# Reading a nanobody interface on a chromo domain-containing protein

The target was a chromo domain-containing protein from Astrocoeniina, possibly just one domain of it. The site was mostly helical, mixing hydrophobic and charged side chains.

Target sequence: MSDLVGFEVPKMDWTPGPDLLTRFKRFRQKCELLLDGPLKARDGTQKCKYVLLWSGDYGIDLFNTWSLTEDQQKDLKEYWKRFEDHVKPQANHILNRYYLRGLKQNNRP

Starting nanobody (VHH): QVQLQESGGGLVQPGGSLRLSCAASGSISRFRYMGWYRQPPGKQREWVATIIGGVFDEYADSVKGRFAISRDNAKNTVYLQMNDLKPEDTAVYYCNAKTRDGESWGQGTQVTVSS

Folding the sequences together gives this model.
């Protein structure tokens, strides 16, 4: 914890919308800067814990739906893949649903 | 609502060991995290340990290396293995769970470490 004194702790904003994927990519960048900098000496399990905690309550809820094995829980690549998969389809589905509903229900918004 | 039931407290001599259990009941889908707090005589409740998933455990500095938290997912039960107990570990120990629907506390179990 003292390794992070003076650093802004990353926090993921999960609000649905067209920029969700961009917000996730920024979150990941901030996480990687800390994990490759002040936290470089931490083991992989500790790095996964930080990313999970920084992702917030929503990210922890997602994690609990993944039913990961203990080995998977210690693999940071698993978290990035699953978070990215979540934000890609949800962002695309939200935009596509609203766009399609607009075409069907109205001439154009 | 989640209900929590602690067990395993008691009287033990310094250097001894105890294992606390916390069984969760009721209809729950997922816990965010579970943990243990304690309230020493005349003091405020203080955090002891937290577990997320099966592998992410954290401890207060005062218990690191002596206490171990674990979870049995099949039983929705959390354990606190307390080794090398000291008189300052004397407290009421409370189980805590935080879920999507809120926070739940057990009733507490007394641990007394005395010669």
């Amino acid at each position: 914890m003292s390794d992070l004194v003076g650093f802004e702790v990353p926090k993921m904003d999960w609000t649905p919308g067209p920029d969700l994927l961009t917000r996730f990519k920024r979150f990941r960048q901030k996480c990687e800067l800390l994990l490759d900098g002040p936290l470089k000496a931490r083991d992989g399990t500790q790095k996964c814990k930080y990313v999970l905690l920084w992702s917030g309550d929503y990210g922890i809820d997602l994690f609990n739906t993944w039913s990961l094995t203990e080995d998977q829980q210690k693999d940071l690549k698993e978290y990035w893949k699953r978070f990215e998969d979540h934000v890609k389809p949800q962002a695309n589905h939200i935009l596509n649903r609203y766009y399609l509903r607009g075409l069907k229900q109205n001439n154009r918004p | 609502q989640v209900q929590l039931q602690e067990s395993g407290g008691g009287l033990v001599q310094p250097g001894g060991s105890l294992r606390l259990s916390c069984a969760a009941s009721g209809s729950i889908s997922r816990f965010r995290y579970m943990g243990w707090y304690r309230q020493p005589p005349g003091k405020q409740r203080e955090w002891v340990a937290t577990i997320i998933g099966g592998v992410f455990d954290e401890y207060a500095d005062s218990v690191k290396g002596r206490f171990a938290i674990s979870r049995d997912n099949a039983k929705n039960t959390v354990y606190l293995q307390m080794n090398d107990l000291k008189p300052e570990d004397t407290a009421v120990y409370y189980c805590n769970a935080k879920t999507r629907d809120g926070e739940s506390w057990g009733q507490g179990t007394q641990v007394t470490v005395s010669s």

Numbering runs sequentially along each chain, with no antibody scheme. All structures and outcomes here reflect a prediction model's view of the interface, and none was measured in a lab.

At the start, the binder's Phe56 in CDR2 nestled among the target's Thr45, Cys48, Lys49, Leu52, Phe63, Gln73 and Tyr79. The binder's Arg32 in CDR1 formed salt bridges with the target's Asp57 and Asp61, and its Glu58 paired with the target's Lys49. Each trial modified the parent sequence, meaning the best design so far, and was compared with it. All swaps were in the binder.

## Trial 1: positions 53 and 54

Aspartate in place of Gly53 and arginine in place of Gly54 were predicted to diminish binding. These CDR2 glycines had sat close to the target's Gln73, with Gly54 hydrogen-bonding to it through the backbone. The variant could not be placed reliably, perhaps because the turn had no room for both charged side chains.

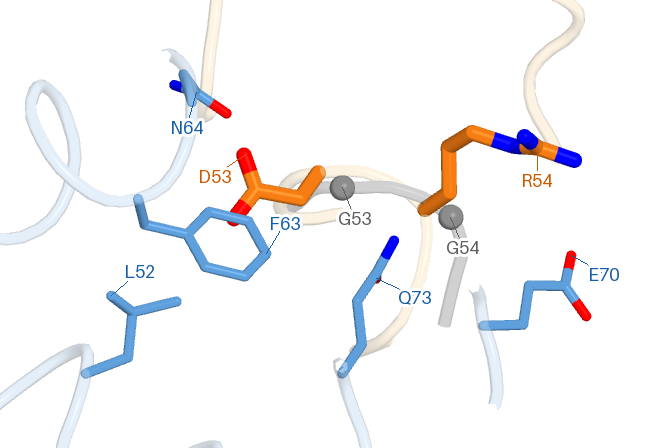
Asp53 and Arg54 overlaid on the parent pose near the target's Phe63 and Gln73, with old side chains gray, new ones orange and target residues blue. Only one of the repeated predictions is pictured each time, with dashes for its possible hydrogen bonds; some don't hold up in repeat predictions, and the text doesn't count them.

## Trial 2: positions 32, 33 and 53

With isoleucine in place of Arg32, leucine in place of Tyr33 and glutamate in place of Gly53, computed binding went down. No dependable pose emerged. Isoleucine could not reproduce Arg32's salt bridges to the target's Asp57 and Asp61, a plausible cost, though Tyr33's contact with the target's Ile60 was also at stake.

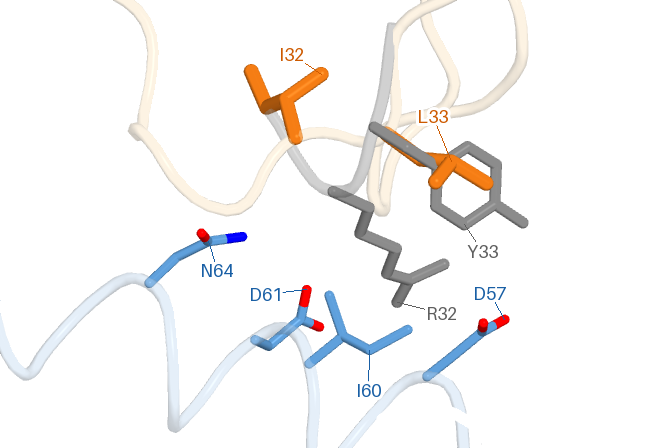
Ile32 and Leu33 overlaid on the parent pose by the target's Asp57, Ile60 and Asp61.

## Trial 3: positions 33, 55 and 100

Histidine in place of Tyr33, arginine in place of Val55 and lysine in place of Arg100 made the nanobody less likely to bind, by the model. The original residues had rested against the target's Ile60, its Glu70, Gln73 and Lys74, and its Asp61, respectively. Arg55 might have been repelled by Lys74, but the new pose was too uncertain to tell.

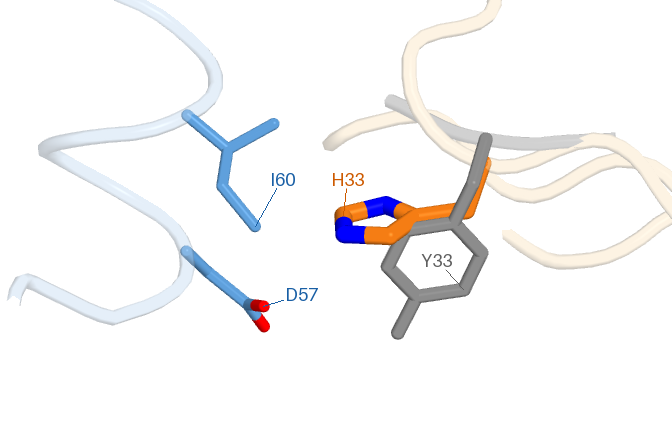
His33 overlaid on the parent pose near the target's Asp57 and Ile60.

## Trial 4: positions 55 and 57

Tyrosine in place of Val55 and tryptophan in place of the binder's Asp57 were expected to reduce affinity. Valine had fitted against the target's Glu70, Gln73 and Lys74, while the aspartate only grazed its Lys49. The large rings may have crowded CDR2, although no convincing arrangement was found.

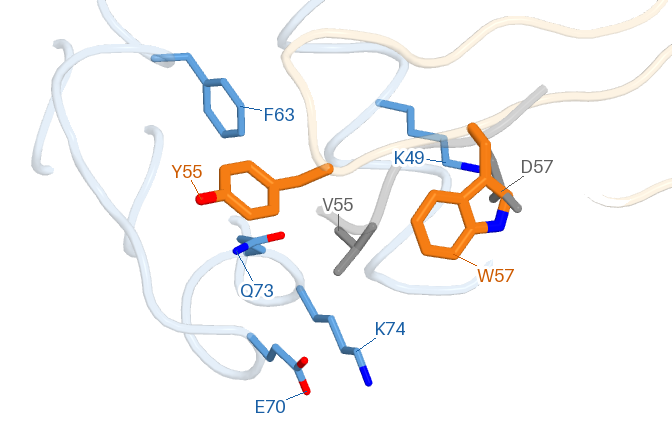
Tyr55 and Trp57 with the target's Lys49, Glu70, Gln73 and Lys74.

## Trial 5: positions 32, 33 and 56

Predicted affinity decreased with methionine in place of Arg32, leucine in place of Tyr33 and lysine in place of Phe56. The variant never settled into a clear pose. It removed the charge facing the target's aspartates and put one where a ring had met the target's Leu52 and Phe63. Either could have hurt.

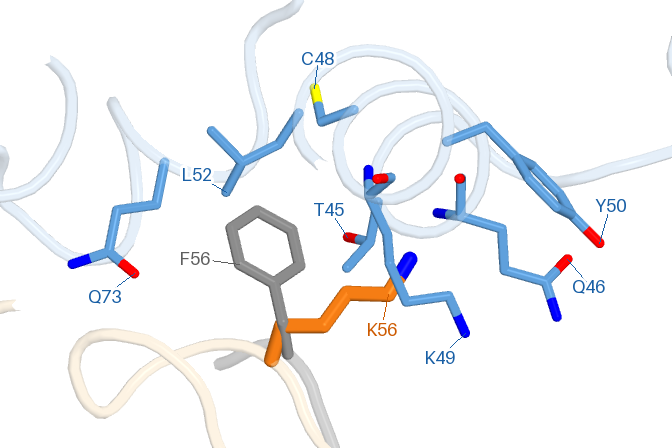
Lys56 overlaid on the parent pose among the target's Thr45, Cys48, Lys49 and Leu52.

## Trial 6: positions 33, 55 and 56

Glutamine in place of Tyr33, arginine in place of Val55 and leucine in place of Phe56 lowered computed binding. Leucine stayed greasy but lacked the flat face that had filled the pocket by the target's Leu52 and Phe63. With the binding mode unresolved and other residues changed, that explanation remained tentative.

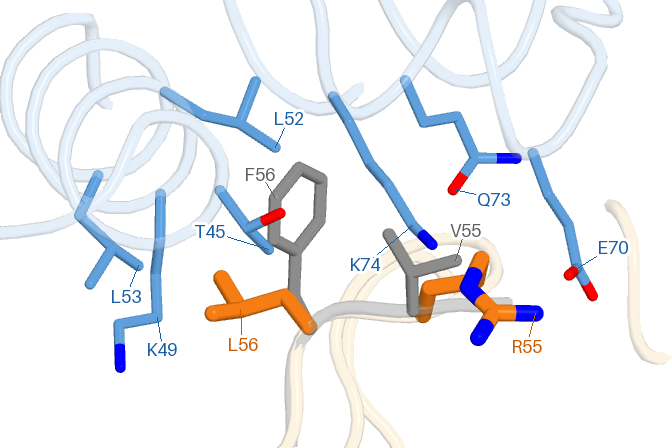
Leu56 and Arg55 overlaid on the parent pose near the target's Lys49, Leu52, Glu70 and Lys74.

## Trial 7: positions 54 and 56

Valine in place of Gly54 and tyrosine in place of Phe56 were predicted to diminish binding. The model could not position this variant with confidence. Branched valine may have strained the backbone that bonded to the target's Gln73, or tyrosine's hydroxyl may have fitted the pocket poorly.

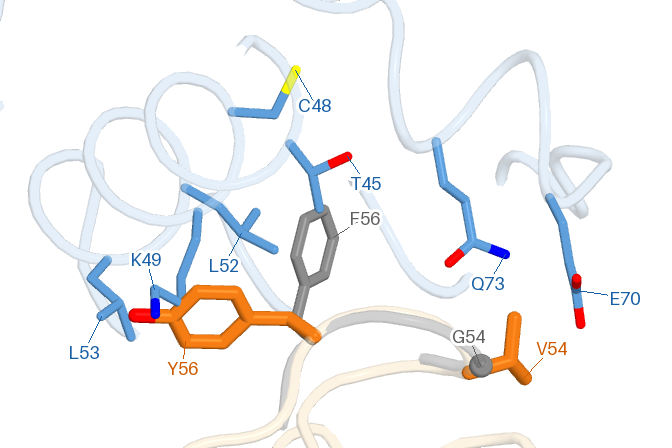
Tyr56 and Val54 overlaid on the parent pose beside the target's Lys49, Leu52 and Gln73.

## Trial 8: positions 30 and 55

Given leucine in place of Arg30 and histidine in place of Val55, the design was less likely to bind, by the model. Arg30 had only brushed the target's Asn64 and Thr65, so disturbing valine's snug fit against the target's Glu70 and Lys74 seemed the likelier cause. No trustworthy pose was available to check.

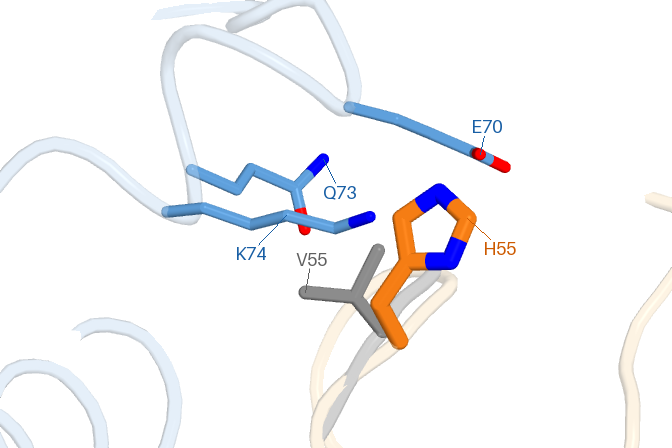
His55 overlaid on the parent pose by the target's Glu70, Gln73 and Lys74.

## Trial 9: positions 30 and 54

Tyrosine in place of Arg30 and leucine in place of Gly54 were predicted to boost binding. Leu54 kept the backbone hydrogen bond to the target's Gln73 and added packing against that residue and Glu70, whose side chains offer nonpolar stems. Tyr30 made only glancing contact with the target's Asn64, which suggested, without proving, that leucine mattered more.

Elsewhere, the binder's Val55 stopped packing against Gln73, and Arg32 lost its packing against the target's Asp61 while keeping the salt bridge. This variant became the parent sequence.

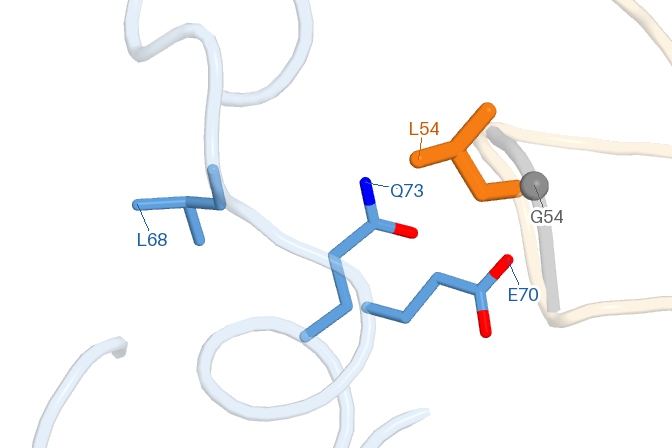
Leu54 with the target's Leu68, Glu70 and Gln73.

## Trial 10: positions 54 and 56

With aspartate in place of Leu54 and tyrosine in place of Phe56, computed binding went down sharply. The pose became uncertain. Aspartate would have traded leucine's packing for a negative charge beside the target's Glu70, while tyrosine again brought a hydroxyl to the pocket.

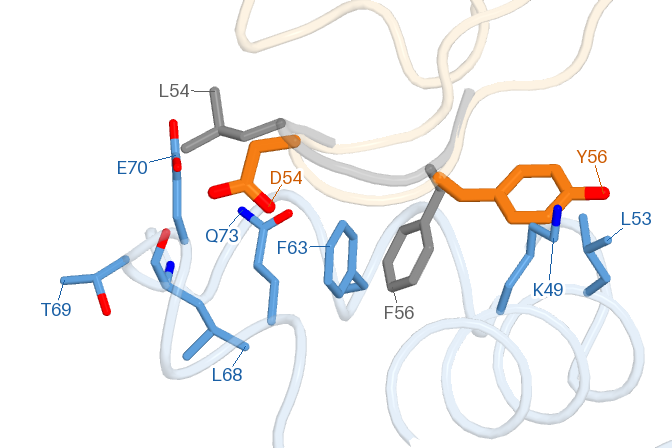
Tyr56 and Asp54 overlaid on the parent pose near the target's Lys49, Phe63, Glu70 and Gln73.

## Trial 11: positions 32 and 33

Histidine in place of Arg32 and asparagine in place of Tyr33 were expected to reduce affinity greatly. In the parent, both residues lay against the target's Ile60, with Arg32 bridging its Asp57 and Asp61 and Tyr33 hydrogen-bonding to that Asp57. The shorter, largely neutral replacements gave no reliable placement and probably could not maintain this network.

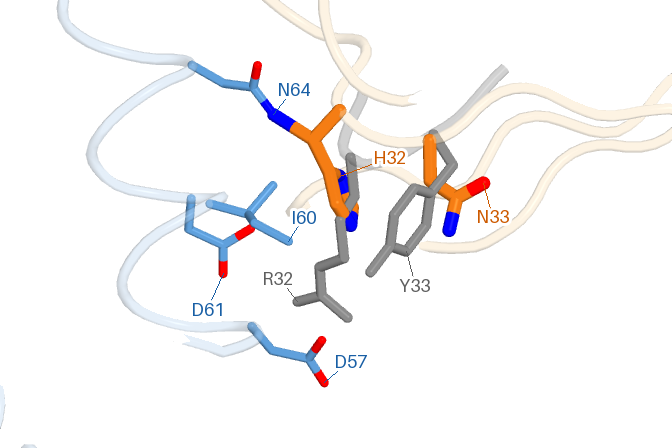
His32 and Asn33 with the target's Asp57, Ile60 and Asp61.

## Trial 12: positions 55 and 56

Predicted affinity decreased steeply with aspartate in place of Val55 and tyrosine in place of Phe56. Valine had leaned on the target's Glu70 and Lys74, where an acid would meet repulsion as well as attraction. The model found no firm pose, and the effects of acid and hydroxyl could not be separated.

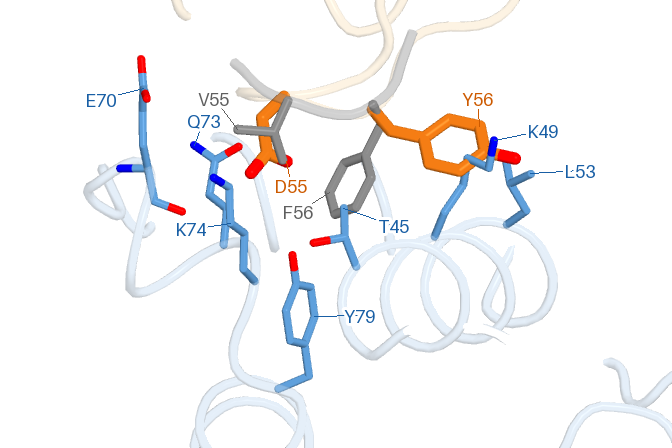
Tyr56 and Asp55 overlaid on the parent pose by the target's Lys49, Glu70, Lys74 and Tyr79.

## Trial 13: positions 31, 33 and 55

Isoleucine in place of Phe31, arginine in place of Tyr33 and isoleucine in place of Val55 were predicted to diminish binding. Ile31 kept the backbone hydrogen bond to the target's Asn64. Arg33 exchanged tyrosine's hydrogen bond and Ile60 packing for a salt bridge to the target's Asp57, and Ile55 added contact with the target's Gln73.

The binder's Arg32 and Ile52 gained packing on the target's Asp61 and Phe63, respectively, while Phe56 lost the target's Thr45. These mixed changes did not clearly explain the decline.

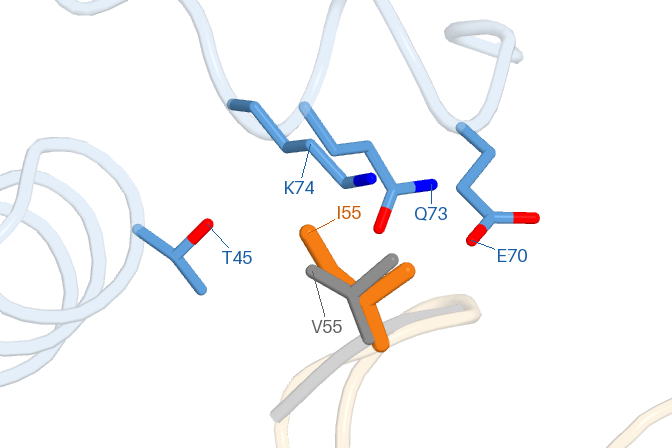
Ile55 by the target's Glu70, Gln73 and Lys74, with the parent overlaid on the new pose.

## Trial 14: positions 52 and 56

Phenylalanine in place of Ile52 and glycine in place of Phe56 left the design far less likely to bind, by the model. Ile52 had only skimmed the target's Leu52, Leu53, Ile60 and Phe63. Glycine would have emptied the neighbouring pocket, and a ring at position 52 apparently could not compensate, as no credible pose resulted.

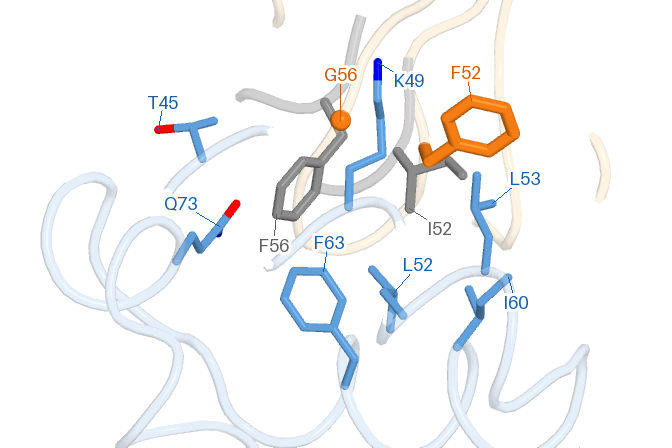
Gly56 and Phe52 overlaid on the parent pose near the target's Leu52, Leu53, Ile60 and Phe63.

## Trial 15: positions 29, 56 and 58

Tyrosine in place of Ser29, leucine in place of Phe56 and glutamine in place of Glu58 sent computed binding far down. Ser29 had been marginal, just reaching the target's Asn64. The other swaps removed the pocket's ring and the charge paired with the target's Lys49, likelier reasons for the poorly defined complex.

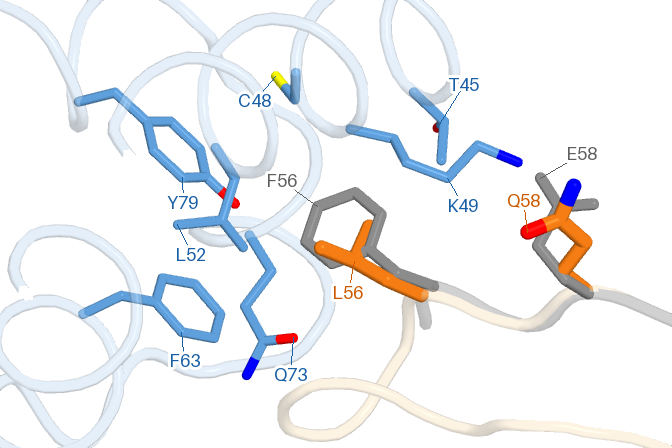
Leu56 and Gln58 overlaid on the parent pose by the target's Lys49, Leu52 and Phe63.

## Trial 16: positions 53 and 57

Glutamate in place of Gly53 and arginine in place of the binder's Asp57 were expected to reduce affinity substantially. Glycine had sat just off the target's Phe63, Asn64 and Gln73, possibly leaving little room for glutamate. Arginine may also have repelled the target's Lys49. The prediction was too unsettled to show either.

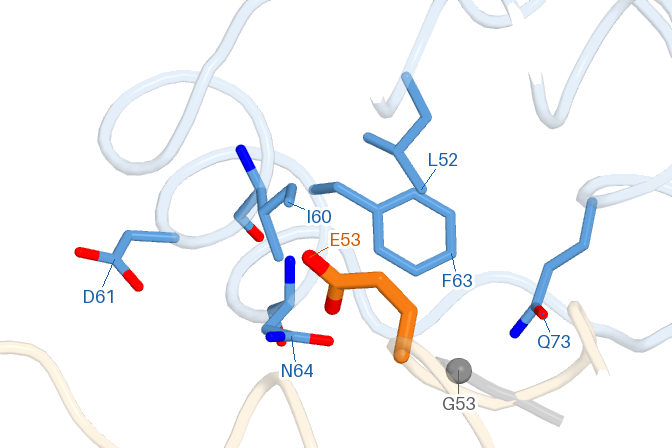
Glu53 overlaid on the parent pose near the target's Phe63, Asn64 and Gln73.

## Trial 17: positions 33, 52 and 58

With arginine in place of Tyr33, methionine in place of Ile52 and aspartate in place of Glu58, predicted affinity increased greatly. Met52 packed against the target's Leu52, Leu53 and Ile60, which isoleucine had only skimmed, plausibly because its longer, flexible chain reached further. Asp58 preserved the salt bridge to the target's Lys49.

Arg33 gave up tyrosine's contacts and held none steadily, and Phe56 lost touch with the target's Tyr79. Methionine offered the clearest explanation, but was not tested alone. All three swaps entered the parent sequence.

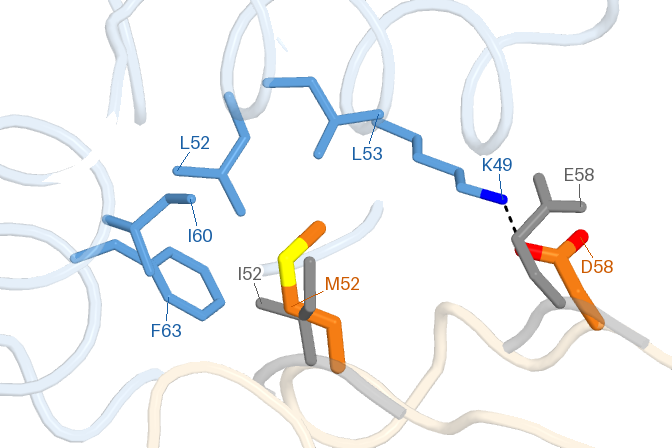
Met52 and Asp58 with the target's Lys49, Leu52, Leu53 and Ile60.

## Trial 18: positions 30 and 54

Lysine in place of Tyr30 and arginine in place of Leu54 were predicted to diminish binding severely. Lys30 retained a backbone hydrogen bond that Tyr30 now made to the target's Asn64. Arg54 kept leucine's contacts with the target's Glu70 and Gln73 and even added a salt bridge to Glu70. The contacts did not explain the loss, though charges are costly to strip of water.

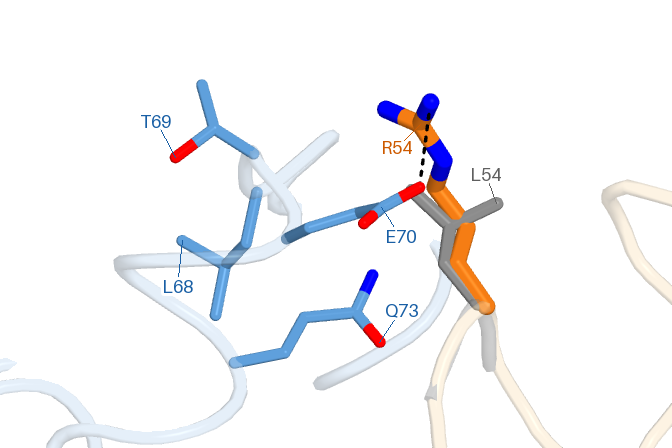
Arg54 with the target's Leu68, Thr69, Glu70 and Gln73.

## The best design and what the target wants

The best design came from trial 17 and carried Tyr30, Arg33, Met52, Leu54 and Asp58. It was far more likely to bind than the start, by the model, with a moderately confident interface.

Final sequence: QVQLQESGGGLVQPGGSLRLSCAASGSISYFRRMGWYRQPPGKQREWVATIMGLVFDDYADSVKGRFAISRDNAKNTVYLQMNDLKPEDTAVYYCNAKTRDGESWGQGTQVTVSS

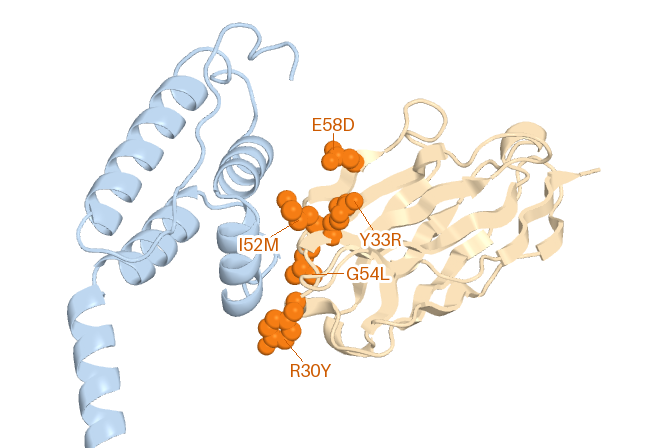
The final complex, with the target pale blue, the binder pale orange and side chains that differ from the start as orange spheres.

The predictions favored a hydrophobic CDR2. That meant phenylalanine at binder position 56 in the pocket by the target's Leu52 and Phe63, and methionine at 52 against its Leu52, Leu53 and Ile60. Leucine at 54 and compact valine at 55 covered the stems of the target's Glu70, Gln73 and Lys74.

Around that core, they favored arginine at binder positions 32 and 100 facing the target's Asp57 and Asp61, and an acid at 58 facing its Lys49. Binder positions 30 and 31 held the target's Asn64 through the backbone.

They disfavored variants that replaced the binder's Phe56, Val55 or Arg32, put an acid at 53, or put a charge at 54. Because swaps always came in groups, these preferences remain inferences, and an added salt bridge was no guarantee of better predicted binding.